# Redesigning a nanobody against an AraC-family regulator, one variant at a time

The target is a transcriptional regulator of the AraC family from Cyanophyceae.

Target sequence: MEQNLSLEELTTIAQMSPHHFSRLFKQSTGLSPHQYVIRCRVERAKQLLLKGEMTIAEVAATVGFYDQSHFAHYFRRLMGVTPKALLK

Starting nanobody, numbered sequentially along the chain: QVQLVESVGGLVQPGDSLRLSCAASGPGFGSYAIAWFRQVPGKEREFVSHIWPDGFIDYADSVEGRFTISRDSAKRTVYLQMNTLAPEDTAAYYCAAFDGSYFFGLSLSAIESWGQGTLVTVSS

Structure prediction before any mutation:
């Protein structure tokens, strides 16, 4: 469901308010659009961290968080550990 | 292109409260996400809080529970209520705008407009 929106869904999205879109998205997926995007970014970040080729700050910028502290906040909430702890 | 003007900050004592406002002019206010950042001289600018058109709000860990962000669409203004201020909150505070419709611009490079910044000093 993550990456494969139909043309009908894209057309519908273009013609509704942010509140209406968020409500329908949550009804369909169980997550708000923000929660879904954040989850996807954290999961991608986990994969990048486990490769061991990037610093935590580089991973945060690459997956699209404002800064490392903002990234670590969501990573801890979703993964149960900080990015630093994951790498131990 | 949206233009942003922050309210005047101030000098306060530890434990005090202060309310900042970010007034927007130009088209498209209703579709913008508004964020607050702060910067201590010599350090990188850091995220404080944001509010999105669909009602999503979040805070940095360092301010959660003490700061509250809100929006008044009739006045085209976003507010940051800062309670229980500490010397660590001393910084230049900036508001910023980016497209908040269906795109999550969580990086600094997605920001389209910045306010001029306003200094908040909490005496030590």
């Amino acid at each position: 469901m993550e990456q494969n929106l139909s043309l009908e869904e894209l057309t519908t999205i273009a013609q509704m308010s942010p509140h209406h879109f968020s409500r329908l998205f949550k009804q369909s997926t169980g997550l708000s659009p923000h929660q879904y995007v954040i989850r996807c970014r954290v999961e991608r970040a986990k994969q990048l961290l486990l490769k061991g080729e990037m610093t935590i700050a580089e991973v945060a910028a690459t997956v699209g968080f404002y800064d490392q502290s903002h990234f670590a906040h969501y990573f801890r909430r979703l993964m149960g550990v900080t990015p630093k702890a994951l790498l131990k | 292109q949206v233009q942003l003007v922050e309210s005047v900050g101030g000098l306060v004592q530890p434990g005090d409260s202060l309310r900042l406002s970010c007034a927007a002019s130009g088209p498209g206010f209703g579709s913008y996400a508004i964020a607050w950042f702060r910067q201590v001289p010599g350090k990188e600018r850091e995220f404080v809080s944001h509010i999105w058109p669909d009602g999503f709000i979040d805070y940095a860990d360092s301010v959660e529970g003490r700061f509250t962000i809100s929006r008044d669409s009739a006045k085209r203004t976003v507010y940051l209520q800062m309670n229980t201020l500490a010397p660590e909150d001393t910084a230049a505070y900036y508001c910023a705008a980016f497209d908040g419709s269906y795109f999550f611009g969580l990086s600094l490079s997605a920001i389209e407009s910045w306010g001029q910044g306003t200094l908040v000093t909490v005496s030590s």

All the structures and binding outcomes described here were computed, not measured in a laboratory.

1. The first variant carried D54→F + L106→I. In the starting design, the first reference, D54 in CDR2 packed against the target's P18 and S22, hydrogen-bonded to S22 and H34, and made a backbone hydrogen bond to H19. L106 in CDR3 lay against target residues R41 and Y66 and shared a backbone hydrogen bond with Y66. Engagement of the target by this variant was predicted to wane sharply. The model settled on no trustworthy placement, so there were no new contacts to read. Phenylalanine has neither the charge nor the hydrogen-bonding ability of aspartate, which probably hurt. The reference stayed as it was.

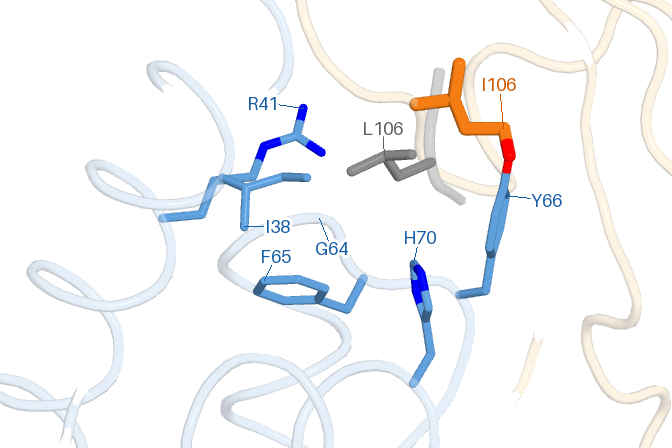
L106→I near target residues R41, Y66 and I38, with the old side chain in gray, the new one in orange and the target in blue. Throughout, dashed lines are the polar contacts of just the one model drawn; the discussion ignores those that don't recur across predictions.

2. Next came G55→Y + D58→M, both in CDR2. G55 made only glancing contact with the target's H19, while D58 packed against Y74 and hydrogen-bonded to it. Once both mutations were made, the interaction with the target was expected to be badly undermined. Again no reliable pose emerged. Methionine cannot replace aspartate's hydrogen bond to Y74, a likely part of the problem, though the bulky tyrosine at 55 changed at the same time. The starting design remained the reference.

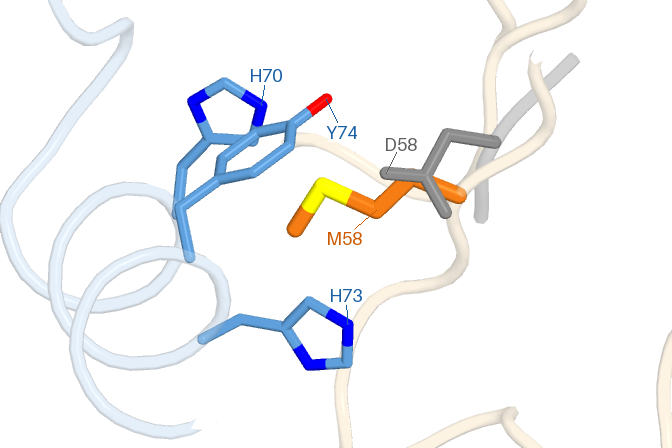
D58→M near target residues H70, H73 and Y74.

3. This variant combined F56→Y in CDR2 with S107→G in CDR3. F56 packed on the target's H34 and I38; S107 skimmed G64, F65 and Y66. The pair was predicted to stabilize the complex with the target by a wide margin. Y56 kept its packing on H34 and gained a hydrogen bond to Y74, while G107 formed a backbone hydrogen bond with G64. D54 now packed on H34 too, although L106 lost its backbone bond with Y66. Tyrosine's hydroxyl, which phenylalanine lacks, plausibly helped, but the two mutations were not separated. Both were carried forward in the new reference.

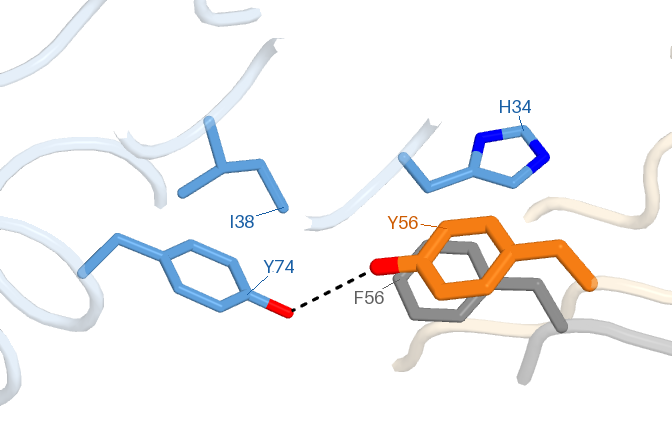
F56→Y near target residues H34, I38 and Y74.

4. Two CDR3 mutations followed, F98→N + F104→W. In the reference, F98 packed on the target's Y66 and F104 on V37. The complex was modelled as forming far less readily than the reference's. W104 still packed on V37 and added a backbone hydrogen bond to R41, but N98 only grazed Y66, and D54 lost its packing on H34. Small, polar asparagine is probably a poor substitute for an aromatic ring beside Y66. The reference did not change.

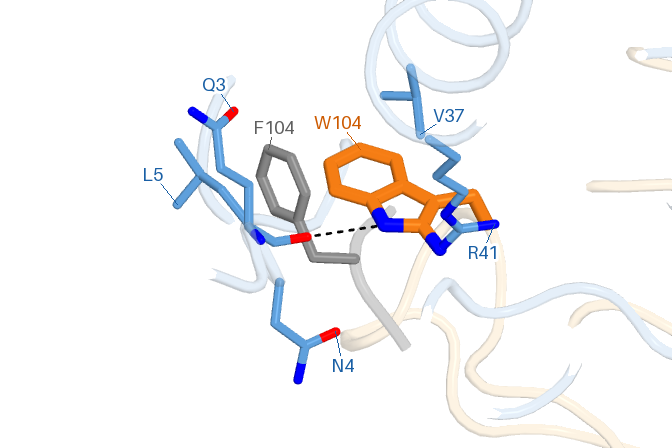
F104→W near target residues V37 and R41, with the old binder laid onto the new pose.

5. F104→W returned, this time with W52→N in CDR2. W52 packed on the target's H34, and F104 on V37. The predicted affinity showed a large loss. No dependable pose was found, so the fate of either contact is unknown. Asparagine lacks the broad aromatic surface that tryptophan laid on H34, which may explain part of the drop. Neither mutation was kept.

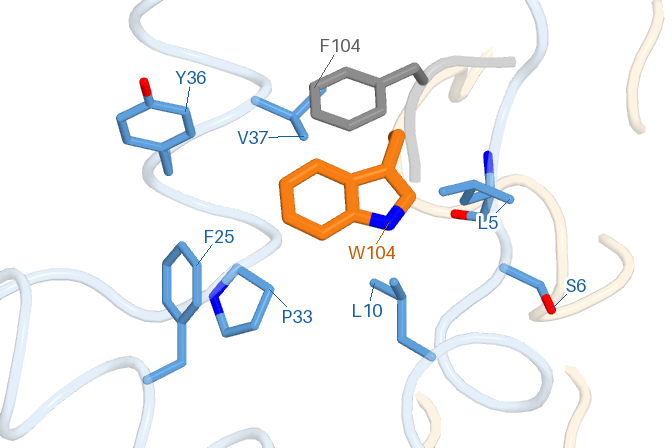
F104→W near target residues P33, Y36 and V37.

6. Another CDR3 pair was F104→W + L108→A. F104 packed on the target's V37, and L108 lightly touched Y66. Engagement of the target by this variant was predicted to weaken, plainly but not drastically. W104 merely brushed R41, and A108 held no steady contact. Alanine offers less nonpolar surface than leucine, a possible reason for the decline. The reference stood.

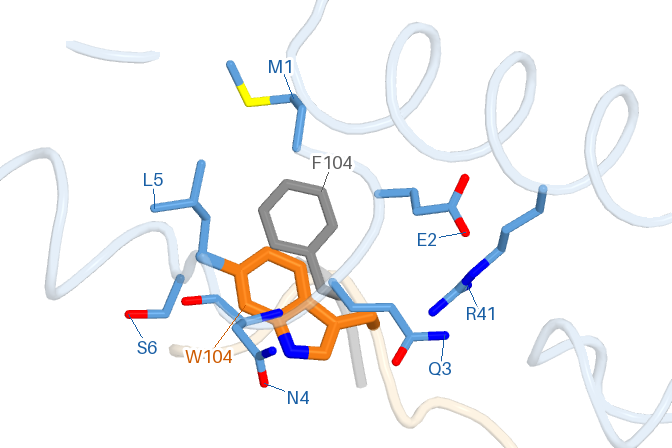
F104→W near target residues M1, Q3 and R41.

7. G30→S in CDR1 was joined to F98→N in CDR3. G30 had no steady contact with the target; F98 packed on Y66. Once the two were made, the interaction was predicted to be severely undermined. The binder shifted its pose, S30 and N98 both lacked steady target contacts, and D54 no longer packed on H34. Losing the aromatic side chain beside Y66 is a reasonable suspect, though G30→S cannot be excluded. The earlier residues were retained.

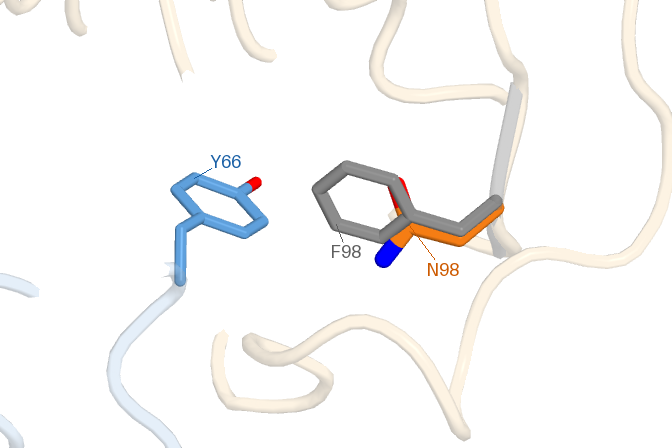
F98→N near target residue Y66.

8. The next CDR3 variant was F104→Y + L108→P. The residues replaced were F104, packed on the target's V37, and L108, in slight contact with Y66. The pair was predicted to destabilize the complex strongly. Yet Y104 packed on M1 and made a backbone hydrogen bond to R41, and P108 packed on Y66. D54 did lose its packing on H34, but the contacts alone do not explain so large a drop. The reference was unchanged.

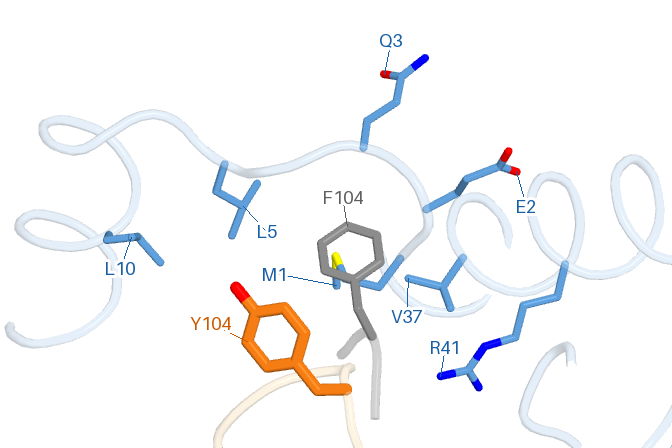
F104→Y near target residues M1, V37 and R41.

9. F104→H + L106→V again altered CDR3. F104 packed on the target's V37, while L106 made light contact with R41, T62, V63 and G64. This variant was expected to associate with the target far less readily than the reference. H104 only skimmed R41, though V106 packed on it. Y102 now packed on F21, P33 and H34, F103 gave up P33 and H34, and D54 lost its packing on H34. Histidine is more polar than phenylalanine and may suit this spot poorly. Both mutations were dropped.

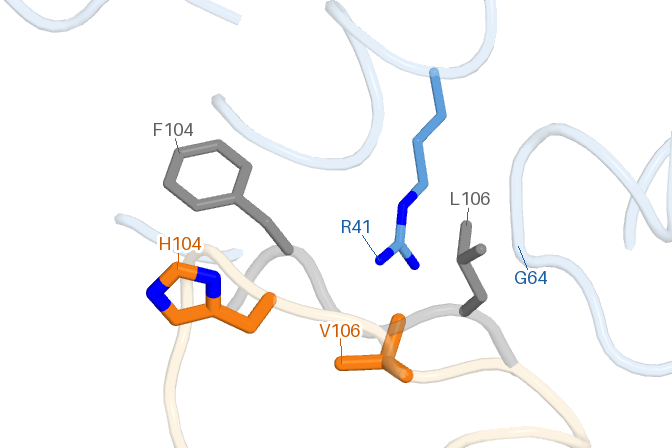
L106→V and F104→H near target residues R41 and G64, with the old binder laid onto the new pose.

10. Here S101→R was paired with F104→W, both in CDR3. S101 had no steady target contact, and F104 packed on V37. The result was a predicted gain in affinity, clear but smaller than the one from F56→Y + S107→G. R101 still held no steady contact. W104 made a backbone hydrogen bond to R41 without packing on V37, and Y56 lost its hydrogen bond to Y74. These contacts do not account for the gain, nor do they show which mutation supplied it. Both joined the reference.

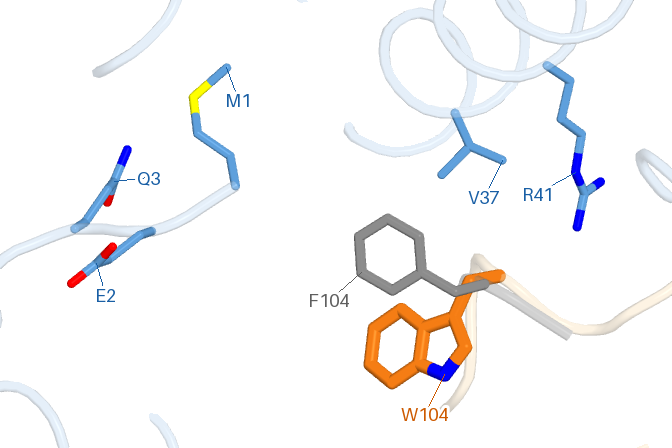
F104→W near target residues M1, V37 and R41.

11. P53→M + D54→S changed neighbors in CDR2. P53 packed on the target's P18. D54 packed on P18, S22 and H34, hydrogen-bonded to S22 and H34, and made its backbone bond to H19. Engagement of the target was predicted to fall steeply, with no pose firm enough to interpret. Serine is shorter than aspartate and carries no charge, which probably weakened the polar contacts. The reference kept P53 and D54.

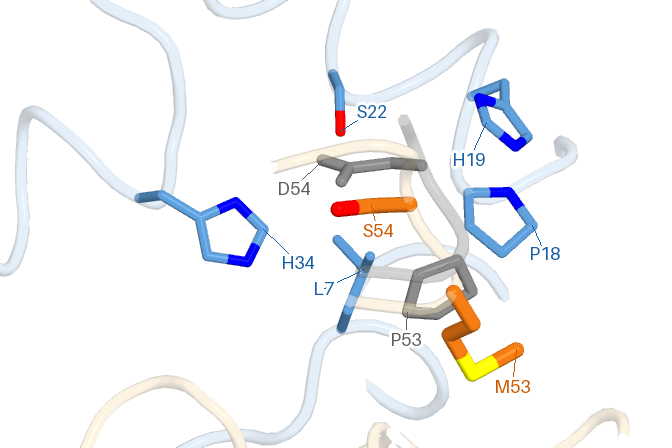
D54→S and P53→M near target residues P18, H19, S22 and H34.

12. G30→S in CDR1 now accompanied L108→A in CDR3. G30 lacked a steady target contact, and L108 lightly touched Y66. With both in place, the interaction was predicted to be moderately undermined. S30 gained nothing, A108 still grazed Y66, and F98 packed on Y66 more firmly. The contacts offer no clear explanation, though alanine's smaller nonpolar surface may have contributed. Neither mutation was adopted.

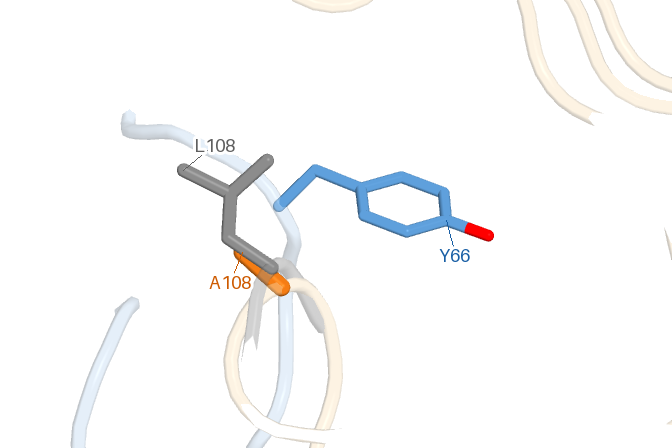
L108→A near target residue Y66.

13. L108→A + I111→S was another CDR3 pair. L108 had its slight contact with the target's Y66; I111 had no steady one. The variant was predicted to destabilize the complex severely. The pose shifted: F47 left Y66 and D67 to pack on H73, H50 exchanged its hydrogen bond to Y66 for one to Y74, and D54 packed on L7. A108 barely met G64. Replacing two greasy side chains with smaller ones, one of them polar, may have disturbed the loop. The reference held.

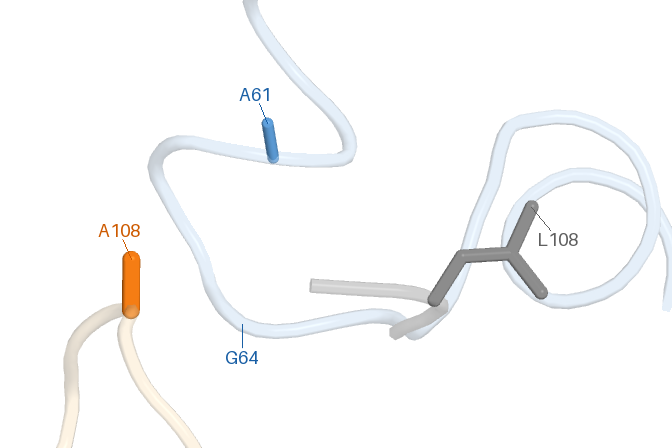
L108→A near target residues A61 and G64, with the old binder laid onto the new pose.

14. CDR2 was altered again with P53→A + D54→Q. P53 packed on the target's P18, and D54 held its network with P18, H19, S22 and H34. The complex was predicted to form far less readily than the reference's, and its pose was too uncertain to read. Glutamine is polar but uncharged, so the loss of aspartate's negative charge is a plausible cause. P53 and D54 stayed.

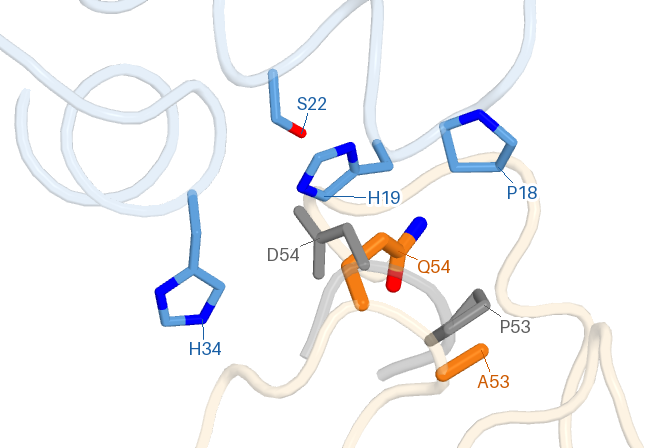
D54→Q and P53→A near target residues P18, H19, S22 and H34.

15. F29→S in CDR1 was combined with E112→S in CDR3, and neither original residue had a steady target contact. The predicted affinity showed a large loss. Neither serine reached the target, but the pose shifted: F103 lost its packing on F21, P33 and H34, while W104 packed on P33 and H34. The effect therefore looks indirect, perhaps from losing a large aromatic side chain, a charge, or both. The reference was retained.

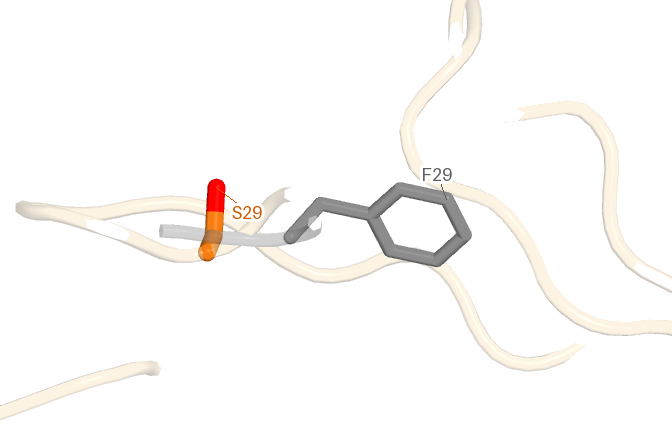
F29→S, with no target residue close enough to be drawn.

16. The CDR3 pair F98→N + L108→A replaced two residues that each lightly touched the target's Y66. Engagement was predicted to wane markedly. A108 packed on Y66, but N98 lost contact, F47 and H50 gave up their packing on Y66, and H50 lost its hydrogen bond there as well. L106 packed on I38 in the shifted pose. Removing an aromatic ring near Y66 may have helped unsettle this region. Both original residues remained.

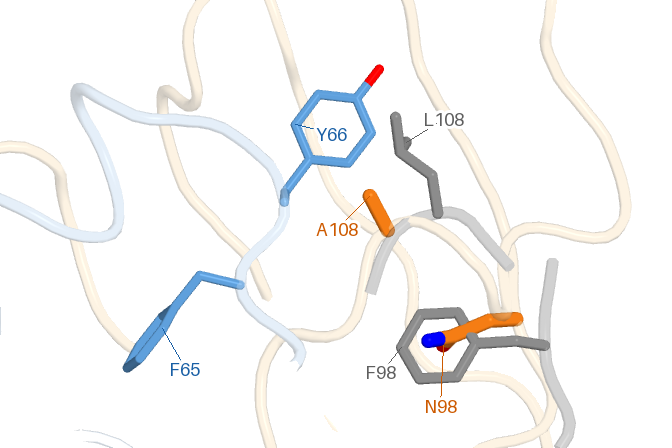
L108→A and F98→N near target residues F65 and Y66.

17. A33→S in CDR1 was tested with L108→A in CDR3. A33 had no steady target contact, and L108 just touched Y66. Once both were made, the interaction was predicted to be greatly undermined. S33 made no steady contact and A108 still touched Y66 lightly, so the contacts leave the size of the loss unexplained. The reference was kept.

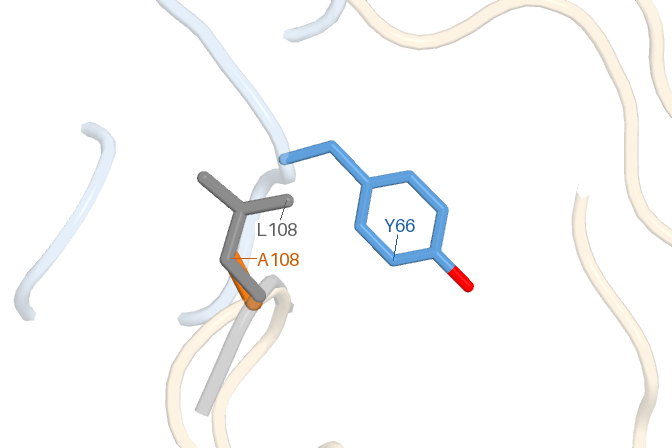
L108→A near target residue Y66.

The overall best design carried F56→Y, S107→G, S101→R and F104→W. It was predicted to bind far better than the starting nanobody, with moderate confidence in its interface.

Final sequence: QVQLVESVGGLVQPGDSLRLSCAASGPGFGSYAIAWFRQVPGKEREFVSHIWPDGYIDYADSVEGRFTISRDSAKRTVYLQMNTLAPEDTAAYYCAAFDGRYFWGLGLSAIESWGQGTLVTVSS

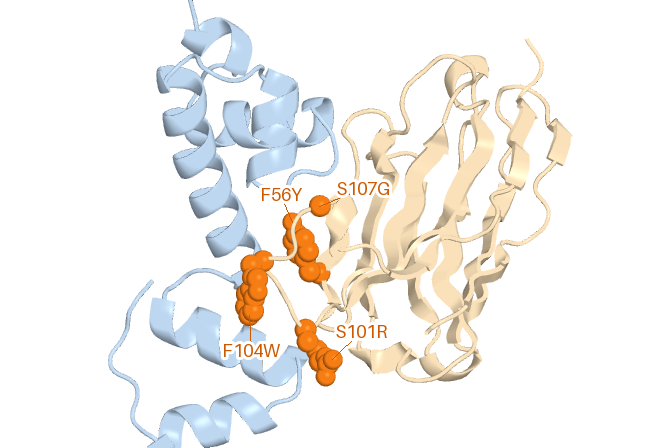
The whole final complex, with the target in pale blue, the binder in pale orange and the changed side chains as orange spheres.

**What this target wants from a binder**

The predictions favor a CDR2 that combines aromatic, nonpolar and acidic side chains. W52 and Y56 pack on the target's H34, and P53 on P18. D54 joins P18, H19, S22 and H34, and phenylalanine, serine and glutamine all fared badly there, always alongside another mutation. Keeping an acid at 54 is the safest reading. D58 has a similar role at Y74, though it was tested only once, with a partner.

Around Y66, the favored design keeps F37, F47 and H50, while D61 engages H73. In CDR3, F103 packs on F21, P33 and H34, W104 and G105 make backbone hydrogen bonds to R41, and G107 makes one with G64. Tryptophan at 104 was part of one improvement and three setbacks, so its own value is unsettled, as is that of R101.

The predictions advise against asparagine at 98 and alanine at 108, since every variant containing either did worse, though never in isolation. They also urge caution with residues that do not touch the target, because changes there sometimes accompanied a shifted pose.